# Substitutions in a minibinder against an arsenate reductase-like protein

The target is an arsenate reductase-like protein from Gammaproteobacteria.

Target sequence: MMTLFGIPQCDTVKKARAWLVDHGVDYLFHDYKKAGVPEDLLDRWLAEFGWETVINRRGTSWRRLPQAERDAMTTTLARAAALNNPSLIKRPILVSDDVTLVGFDPEQWQHALIQEAINQ

Starting binder: SSRELLERLLADLAEDLARYIREGRESGDPAVYDRYAQDLIDFMDGAQDRLSDPDLEEMRAAMERAIARLERLKAEAEAAQ

In silico complex, binder last:
Amino acid sequence: MMTLFGIPQCDTVKKARAWLVDHGVDYLFHDYKKAGVPEDLLDRWLAEFGWETVINRRGTSWRRLPQAERDAMTTTLARAAALNNPSLIKRPILVSDDVTLVGFDPEQWQHALIQEAINQ
Amino acid sequence: SSRELLERLLADLAEDLARYIREGRESGDPAVYDRYAQDLIDFMDGAQDRLSDPDLEEMRAAMERAIARLERLKAEAEAAQ
Repeated sequence: MMTLFGIPQCDTVKKARAWLVDHGVDYLFHDYKKAGVPEDLLDRWLAEFGWETVINRRGTSWRRLPQAERDAMTTTLARAAALNNPSLIKRPILVSDDVTLVGFDPEQWQHALIQEAINQ
Repeated sequence: SSRELLERLLADLAEDLARYIREGRESGDPAVYDRYAQDLIDFMDGAQDRLSDPDLEEMRAAMERAIARLERLKAEAEAAQ
């Protein structure tokens, strides 16, 4: 079972959801803003990828943080910021039992679907 | 392409902003402008990785102007209360 994490209004999340439907993928959607960010999953993502990958540093939410906070950012501070404002988290994130994919990349996602089919 | 994506996002931004301004004036509640600004951010954030650096800079400038417009409208609505 796959779970797609994001914000439903996000343009890229809409594209990713359409891609999953077009490829016949059953998935659950987790809306960060409605349901919150699961703390243990956020901890796993930060540990696996680093805060620099998990946090959307190219986005407006990041740029609206005070410069001093951005300059002093650490994993601990990024965790707190993301829990307070889920819009800081890169989206979508696609999670299965075997893999976590941060960001929508159709080639990477197609490869992951092939690997899931082989492992069944 | 990066340029085609930017043009689509800017058109969407302009349409959403115009709608938010109309709705905000009808609402009479200054707090709605904060929600509109966040909705713009939520829509646009996530596409930045597919933009070239110059197109990203242009997107940032447009977003900053749109958010500043909503913040001014909030302040005007507060002053009118």

All structures and outcomes here are computed, with each verdict resting on the score of a predicted interface and not on an experiment.

## Arg60 to Asp

Changing Arg60 to Asp in the binder's third helix is predicted to improve binding greatly. The arginine lies against target Arg63, pressing two positive charges together. Aspartate keeps the packing and forms a salt bridge, so turning repulsion into attraction probably explains the gain. Binder Gln48 also picks up a hydrogen bond to target Asn56. This variant becomes the template for further substitutions.

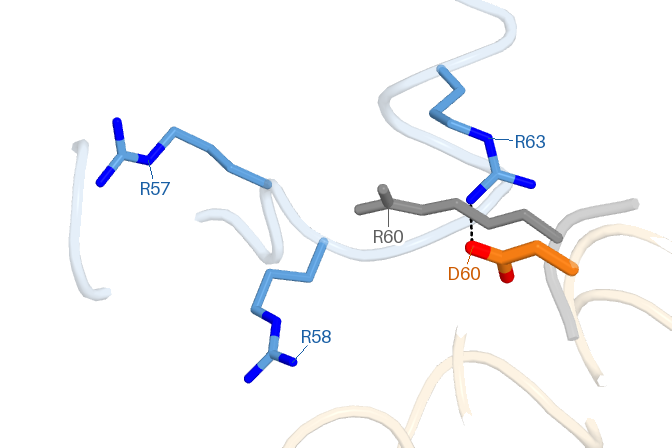
Arg60 to Asp near target Arg57, Arg58 and Arg63, with the old side chain gray, the new one orange and target residues blue. Dashes in these pictures mark polar contacts in a single prediction; some don't hold up in repeat predictions, and the text doesn't count them.

## Phe43 to Thr, Asp45 to Asn and Arg50 to Tyr

With Phe43 to Thr, Asp45 to Asn and Arg50 to Tyr in helix 2, the variant ranks far lower and cannot be placed reliably on the target. In the template, Phe43 and Arg50 engage target Asp11, while Asp45 hydrogen-bonds to the backbone of target Thr60 and Ser61. Disturbing either patch could be responsible.

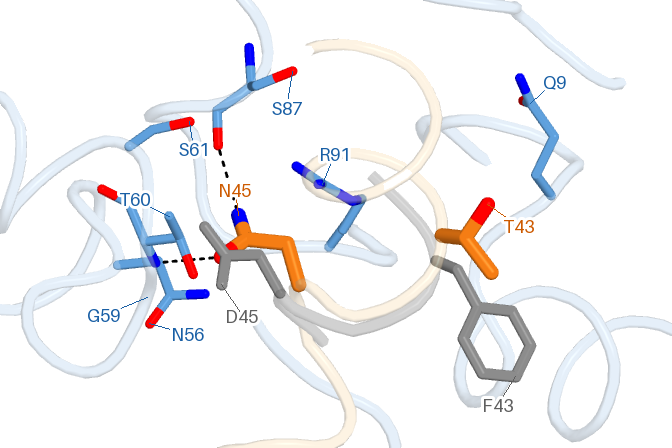
Asp45 to Asn and Phe43 to Thr, with target Gln9, Thr60, Ser61 and Arg91.

## Asp45 to Glu

On its own, Asp45 to Glu is expected to hurt badly. The charge is unchanged, yet no convincing complex emerges. In this template, the extra methylene may carry the carboxylate past its hydrogen-bonding position at target Thr60 and Ser61.

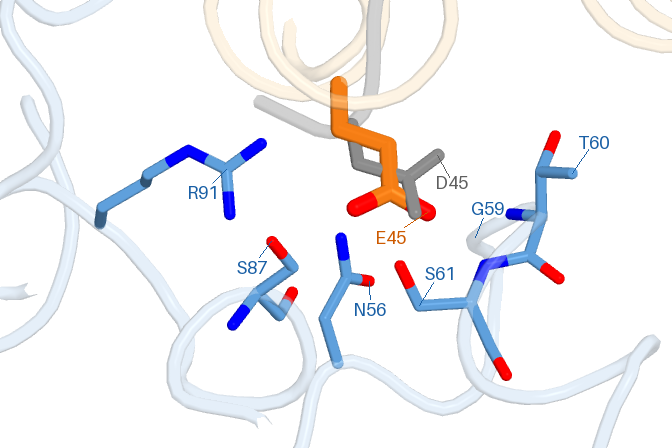
Asp45 to Glu, overlaid on the template's pose, near target Gly59, Thr60 and Ser61.

## Gln48 to Tyr

The Gln48 to Tyr variant is predicted to bind more weakly. This helix 2 position still rests on target Arg58 and Gly59, but trades its hydrogen bond to target Asn56 for a backbone bond to Arg58. Binder Asp45 and Arg50 lose hydrogen bonds to target Arg91 and Thr12, respectively, and new backbone bonds nearby apparently fail to compensate.

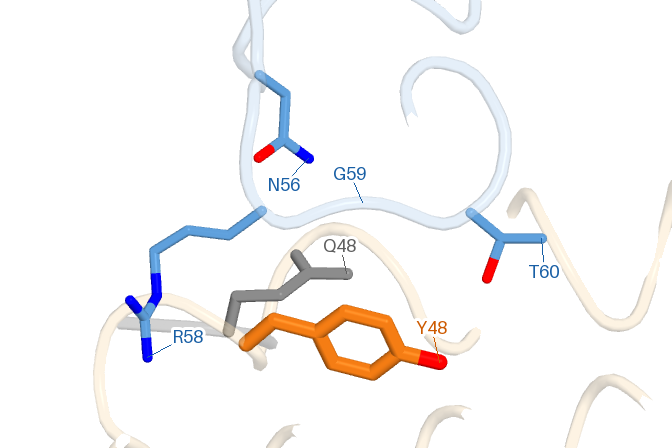
Gln48 to Tyr beside target Asn56, Arg58, Gly59 and Thr60.

## Arg50 to Thr

Arg50 to Thr is predicted to impair binding. The arginine makes a salt bridge with target Asp11 and a hydrogen bond to target Thr12, despite lying near the target's positive Lys15. Threonine holds no lasting contact, presumably because it is too short, and nothing replaces the lost salt bridge.

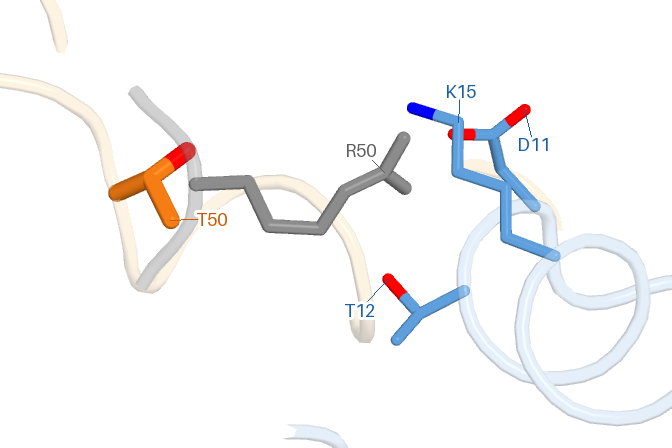
Arg50 to Thr with target Asp11, Thr12 and Lys15.

## Asp42 to Gln

By the score, Asp42 to Gln is far inferior, and its binding mode is uncertain. From helix 2, the aspartate touches target Ile7, pairs with target Lys33 and hydrogen-bonds to target Ser87. Longer and neutral, glutamine cannot keep the salt bridge and may fit this site poorly.

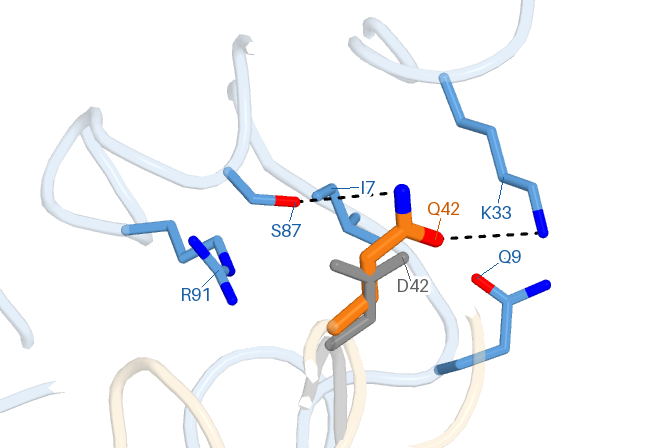
Asp42 to Gln among target Ile7, Lys33, Ser87 and Arg91.

## Arg8 to Phe, Arg50 to Leu and Ile67 to Gln

Combining Arg8 to Phe, Arg50 to Leu and Ile67 to Gln, one in each helix, is expected to hurt severely. No dependable pose remains. Both of the binder's salt bridges to target Asp11 are removed, a plausible cause, though the polar replacement for Ile67 may contribute.

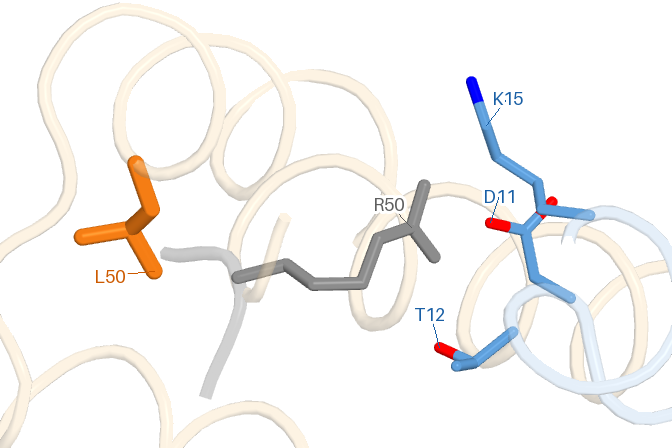
Arg50 to Leu, overlaid on the template's pose, near target Asp11, Thr12 and Lys15.

## Phe43 to Lys, Ala47 to Ser and Arg50 to Glu

The variant carrying Phe43 to Lys, Ala47 to Ser and Arg50 to Glu ranks about level with the template and is not kept. Binder positions 8 and 50 lose their salt bridges to target Asp11, and Ser47 only grazes the target. Lys43, however, makes its own bridge to Asp11, which may offset the losses.

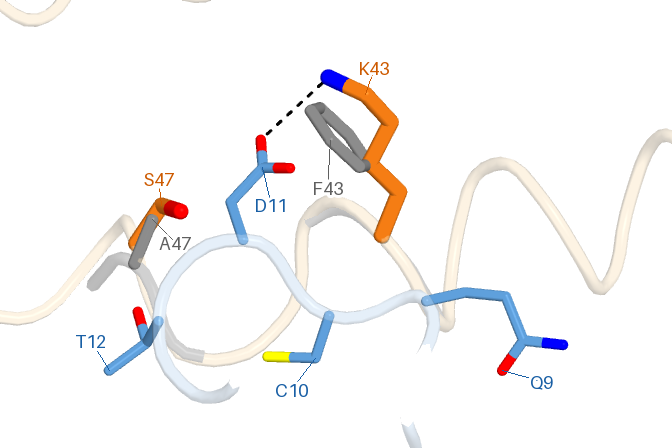
Phe43 to Lys and Ala47 to Ser beside target Gln9, Cys10, Asp11 and Thr12.

## Ile67 to Arg

Ile67 to Arg, in helix 3, is predicted to weaken binding sharply, leaving the binder's placement unresolved. Isoleucine only brushes target Thr60 and Arg64, so there is little contact to lose. The likelier problem is a long, positive side chain introduced beside that target arginine.

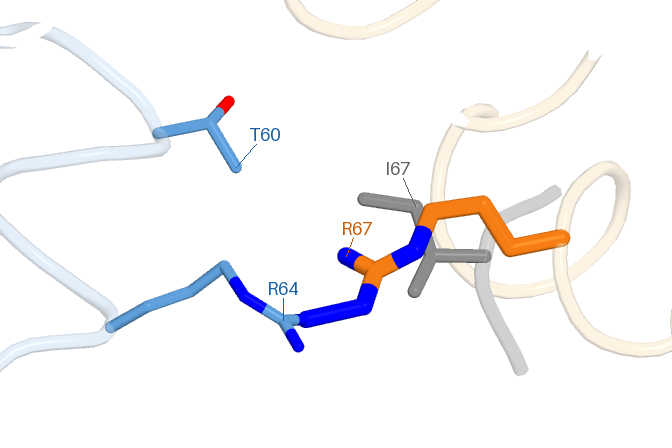
Ile67 to Arg near target Thr60 and Arg64.

## Phe43 to Met

Predicted binding is essentially unchanged by Phe43 to Met, and the template stays. Methionine leans on target Gln9 instead of Asp11, while the main-chain hydrogen bond to Asp11 survives. That bond needs no particular side chain, which may explain the tolerance.

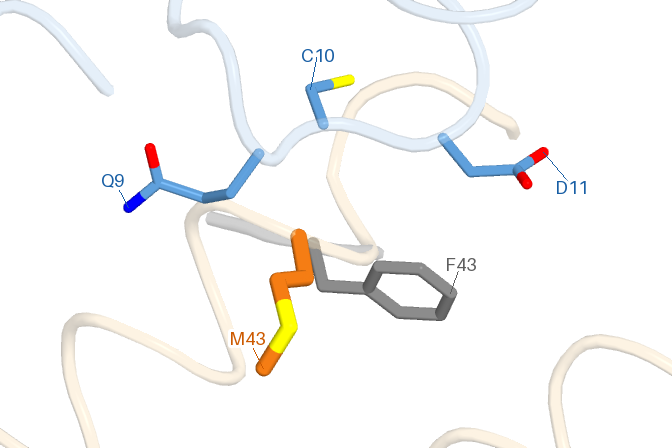
Phe43 to Met with target Gln9, Cys10 and Asp11.

## Ile41 to Gln, Arg50 to Leu and Met63 to Phe

Together, Ile41 to Gln, Arg50 to Leu and Met63 to Phe rank much lower, with no trustworthy complex. The template's Ile41 offers a nonpolar surface to target Thr60 and Arg64, its Arg50 pairs with target Asp11, and its Met63 skims Thr60. Added polarity, lost charge and extra bulk cannot be separated here.

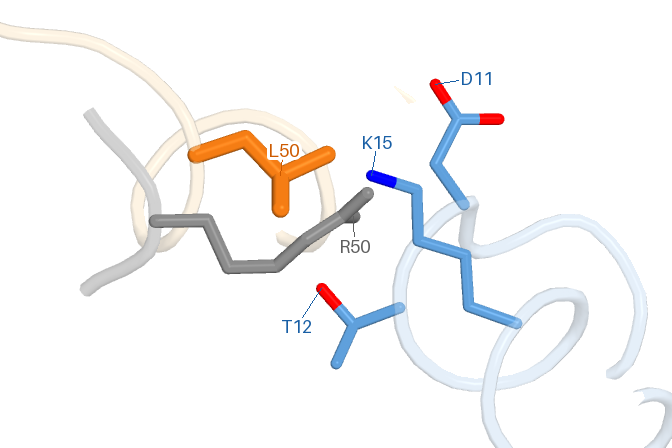
Arg50 to Leu beside target Asp11, Thr12 and Lys15.

## Leu9 to Arg, Asp42 to Pro and Ala47 to Lys

Much weaker binding is predicted for Leu9 to Arg, Asp42 to Pro and Ala47 to Lys, and the pose is ill defined. Proline removes the salt bridge to target Lys33 and may distort helix 2. The other two substitutions put long, charged side chains near target Asp11 and Thr12 and could share the blame.

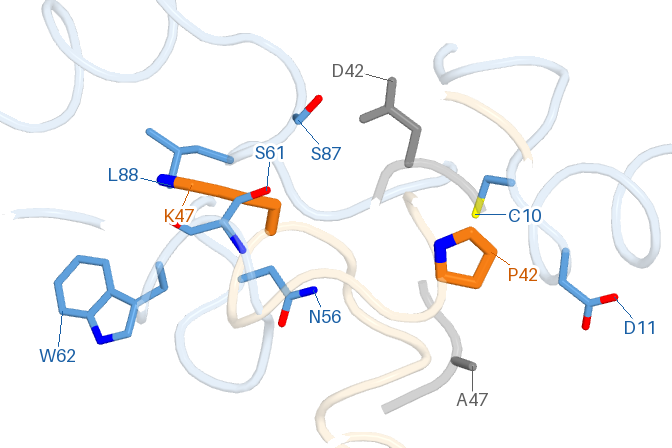
Asp42 to Pro and Ala47 to Lys, overlaid on the template's pose, with target Asp11, Ser61 and Ser87.

## Leu5 to His

Leu5 to His, in helix 1, ranks lower. Leucine scarcely reaches target Asp11, and histidine makes no stable contact, so the local change explains little. The effect may be indirect, since binder Leu9 leaves Asp11 and binder Gln48 lets go of target Asn56 and Gly59.

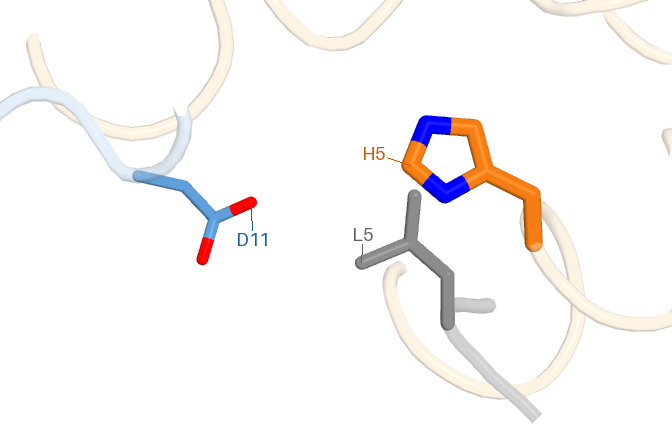
Leu5 to His near target Asp11.

## Gln38 to Tyr, Gln48 to Arg and Asp49 to Ser

A variant with Gln38 to Tyr, Gln48 to Arg and Asp49 to Ser is far inferior by the score and finds no clear seat on the target. In the template, Gln38 hydrogen-bonds to target Ser87, and Asp49 pairs with target Arg58 and Lys90. Removing an acid and adding an arginine beside those basic residues looks unfavorable, although no substitution is isolated.

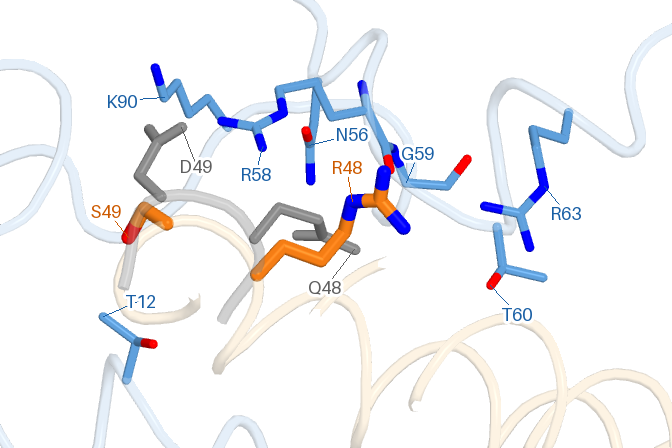
Gln48 to Arg and Asp49 to Ser, overlaid on the template's pose, near target Asn56, Arg58 and Lys90.

## Met44 to Tyr

With Met44 to Tyr, the design is predicted to bind more tightly and becomes the template. Neither residue holds a contact with the target. Elsewhere, binder Ile41 gains a backbone hydrogen bond to target Arg91, while binder Asp49 loses its bridge to target Arg58. These mixed changes do not explain the gain; tyrosine may adjust how helix 2 sits within the binder.

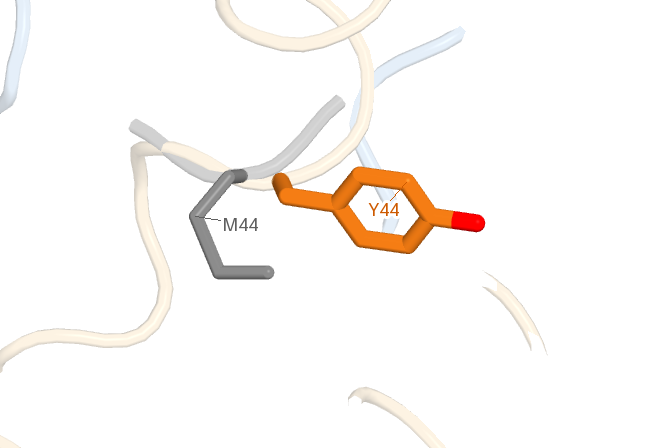
Met44 to Tyr, with no target residue close enough to draw.

## Leu9 to Ile, Asp45 to Val and Glu64 to Phe

Leu9 to Ile, Asp45 to Val and Glu64 to Phe are jointly predicted to impair binding heavily, and no credible pose results. Valine's side chain cannot hydrogen-bond to target Thr60 and Ser61, and phenylalanine cannot keep Glu64's salt bridge to target Arg63. Either loss could matter, as could the milder change beside target Asp11.

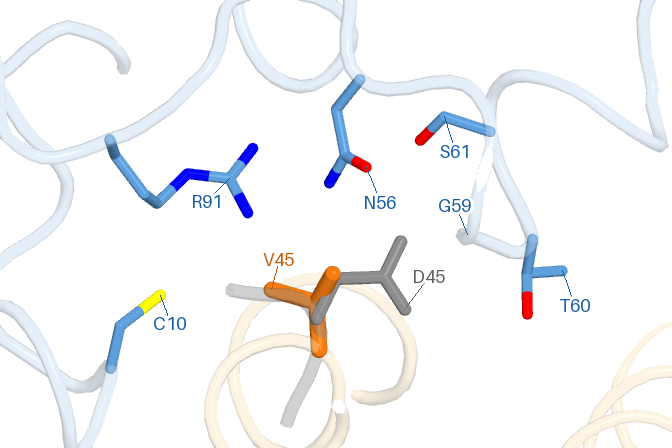
Asp45 to Val with target Gly59, Thr60, Ser61 and Arg91.

## Phe43 to Lys, Asp45 to Glu and Gln48 to Tyr

The combination of Phe43 to Lys, Asp45 to Glu and Gln48 to Tyr ranks higher and is carried forward as the template. Glu45 keeps the hydrogen bonds to the backbone of target Thr60 and Ser61 and adds a salt bridge to target Arg91. Tyr48 lies across target Arg58 and Gly59 and hydrogen-bonds to Thr60, while Lys43 rests against target Asp11. Binder Asp49 regains its bridge to Arg58, although binder Arg8 loses its bridge to Asp11.

Glu45 and Tyr48 each ranked lower alone, before Tyr44 was present. They may accommodate each other, or depend on Lys43 or Tyr44; the variants do not distinguish these possibilities.

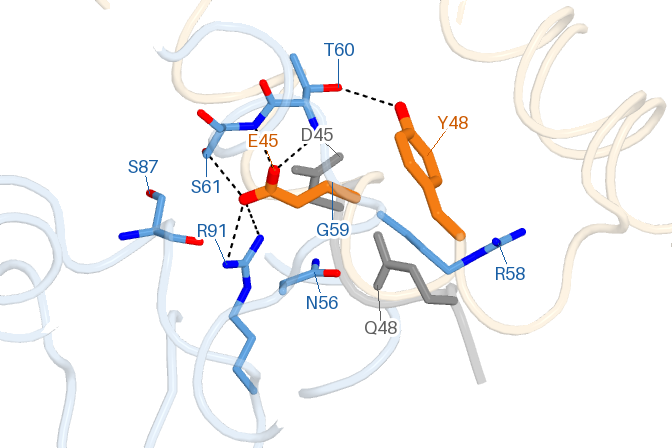
Asp45 to Glu and Gln48 to Tyr among target Arg58, Thr60, Ser61 and Arg91.

## Tyr48 to Glu

Tyr48 to Glu is expected to hurt greatly, and the modelled complex becomes unreliable. An acid might seem a natural partner for target Arg58, but it gives up the ring that covers that residue and target Gly59, along with the hydroxyl. Shape probably matters more here than opposite charge.

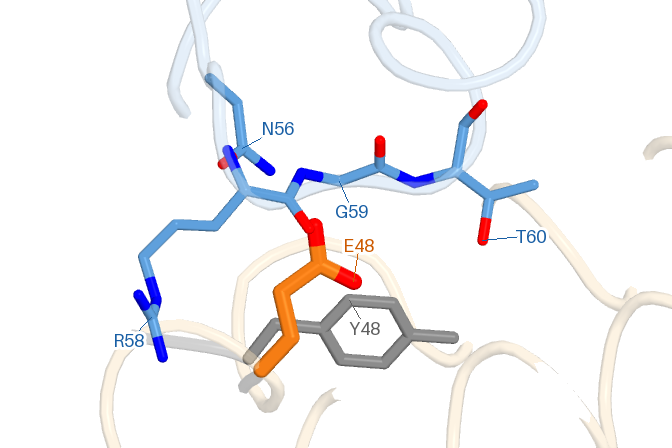
Tyr48 to Glu, overlaid on the template's pose, beside target Arg58, Gly59 and Thr60.

## What the predictions favor

The best design ranks far above the start and carries Phe43 to Lys, Met44 to Tyr, Asp45 to Glu, Gln48 to Tyr and Arg60 to Asp.

Final binder: SSRELLERLLADLAEDLARYIREGRESGDPAVYDRYAQDLIDKYEGAYDRLSDPDLEEMDAAMERAIARLERLKAEAEAAQ

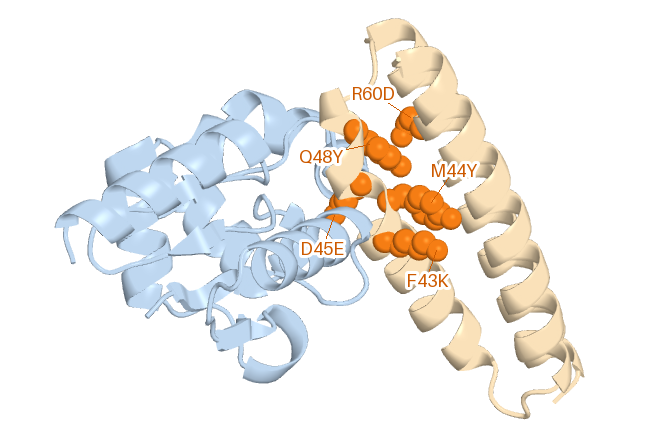
The final complex, with the target pale blue, the binder pale orange and substituted side chains as orange spheres.

The predictions favor a binder that meets this arginine-rich surface with well-placed acids. Helix 2 carries the center of the interface, with Asp42 facing target Lys33, Asp49 facing target Arg58, and a carboxylate at position 45 meeting the backbone of target Thr60 and Ser61. Position 48 suits a neutral side chain that both packs and hydrogen-bonds. Glu45 and Tyr48 are favored only in the combination with Lys43 and Tyr44. On helix 3, Asp60 against target Arg63 gives the clearest predicted gain, while binder Glu64 and Glu71 pair with target Arg64.

Target Asp11 is the acidic exception and appears to favor a nearby positive residue at binder position 50 or 43, although position 43 also accepts phenylalanine or methionine. Even with little or no target contact, the binder's Leu5 outranks histidine and its Tyr44 outranks methionine. The predictions argue against arginine at binder positions 60 and 67, removing the acids at 42 or 45, and glutamate at 48.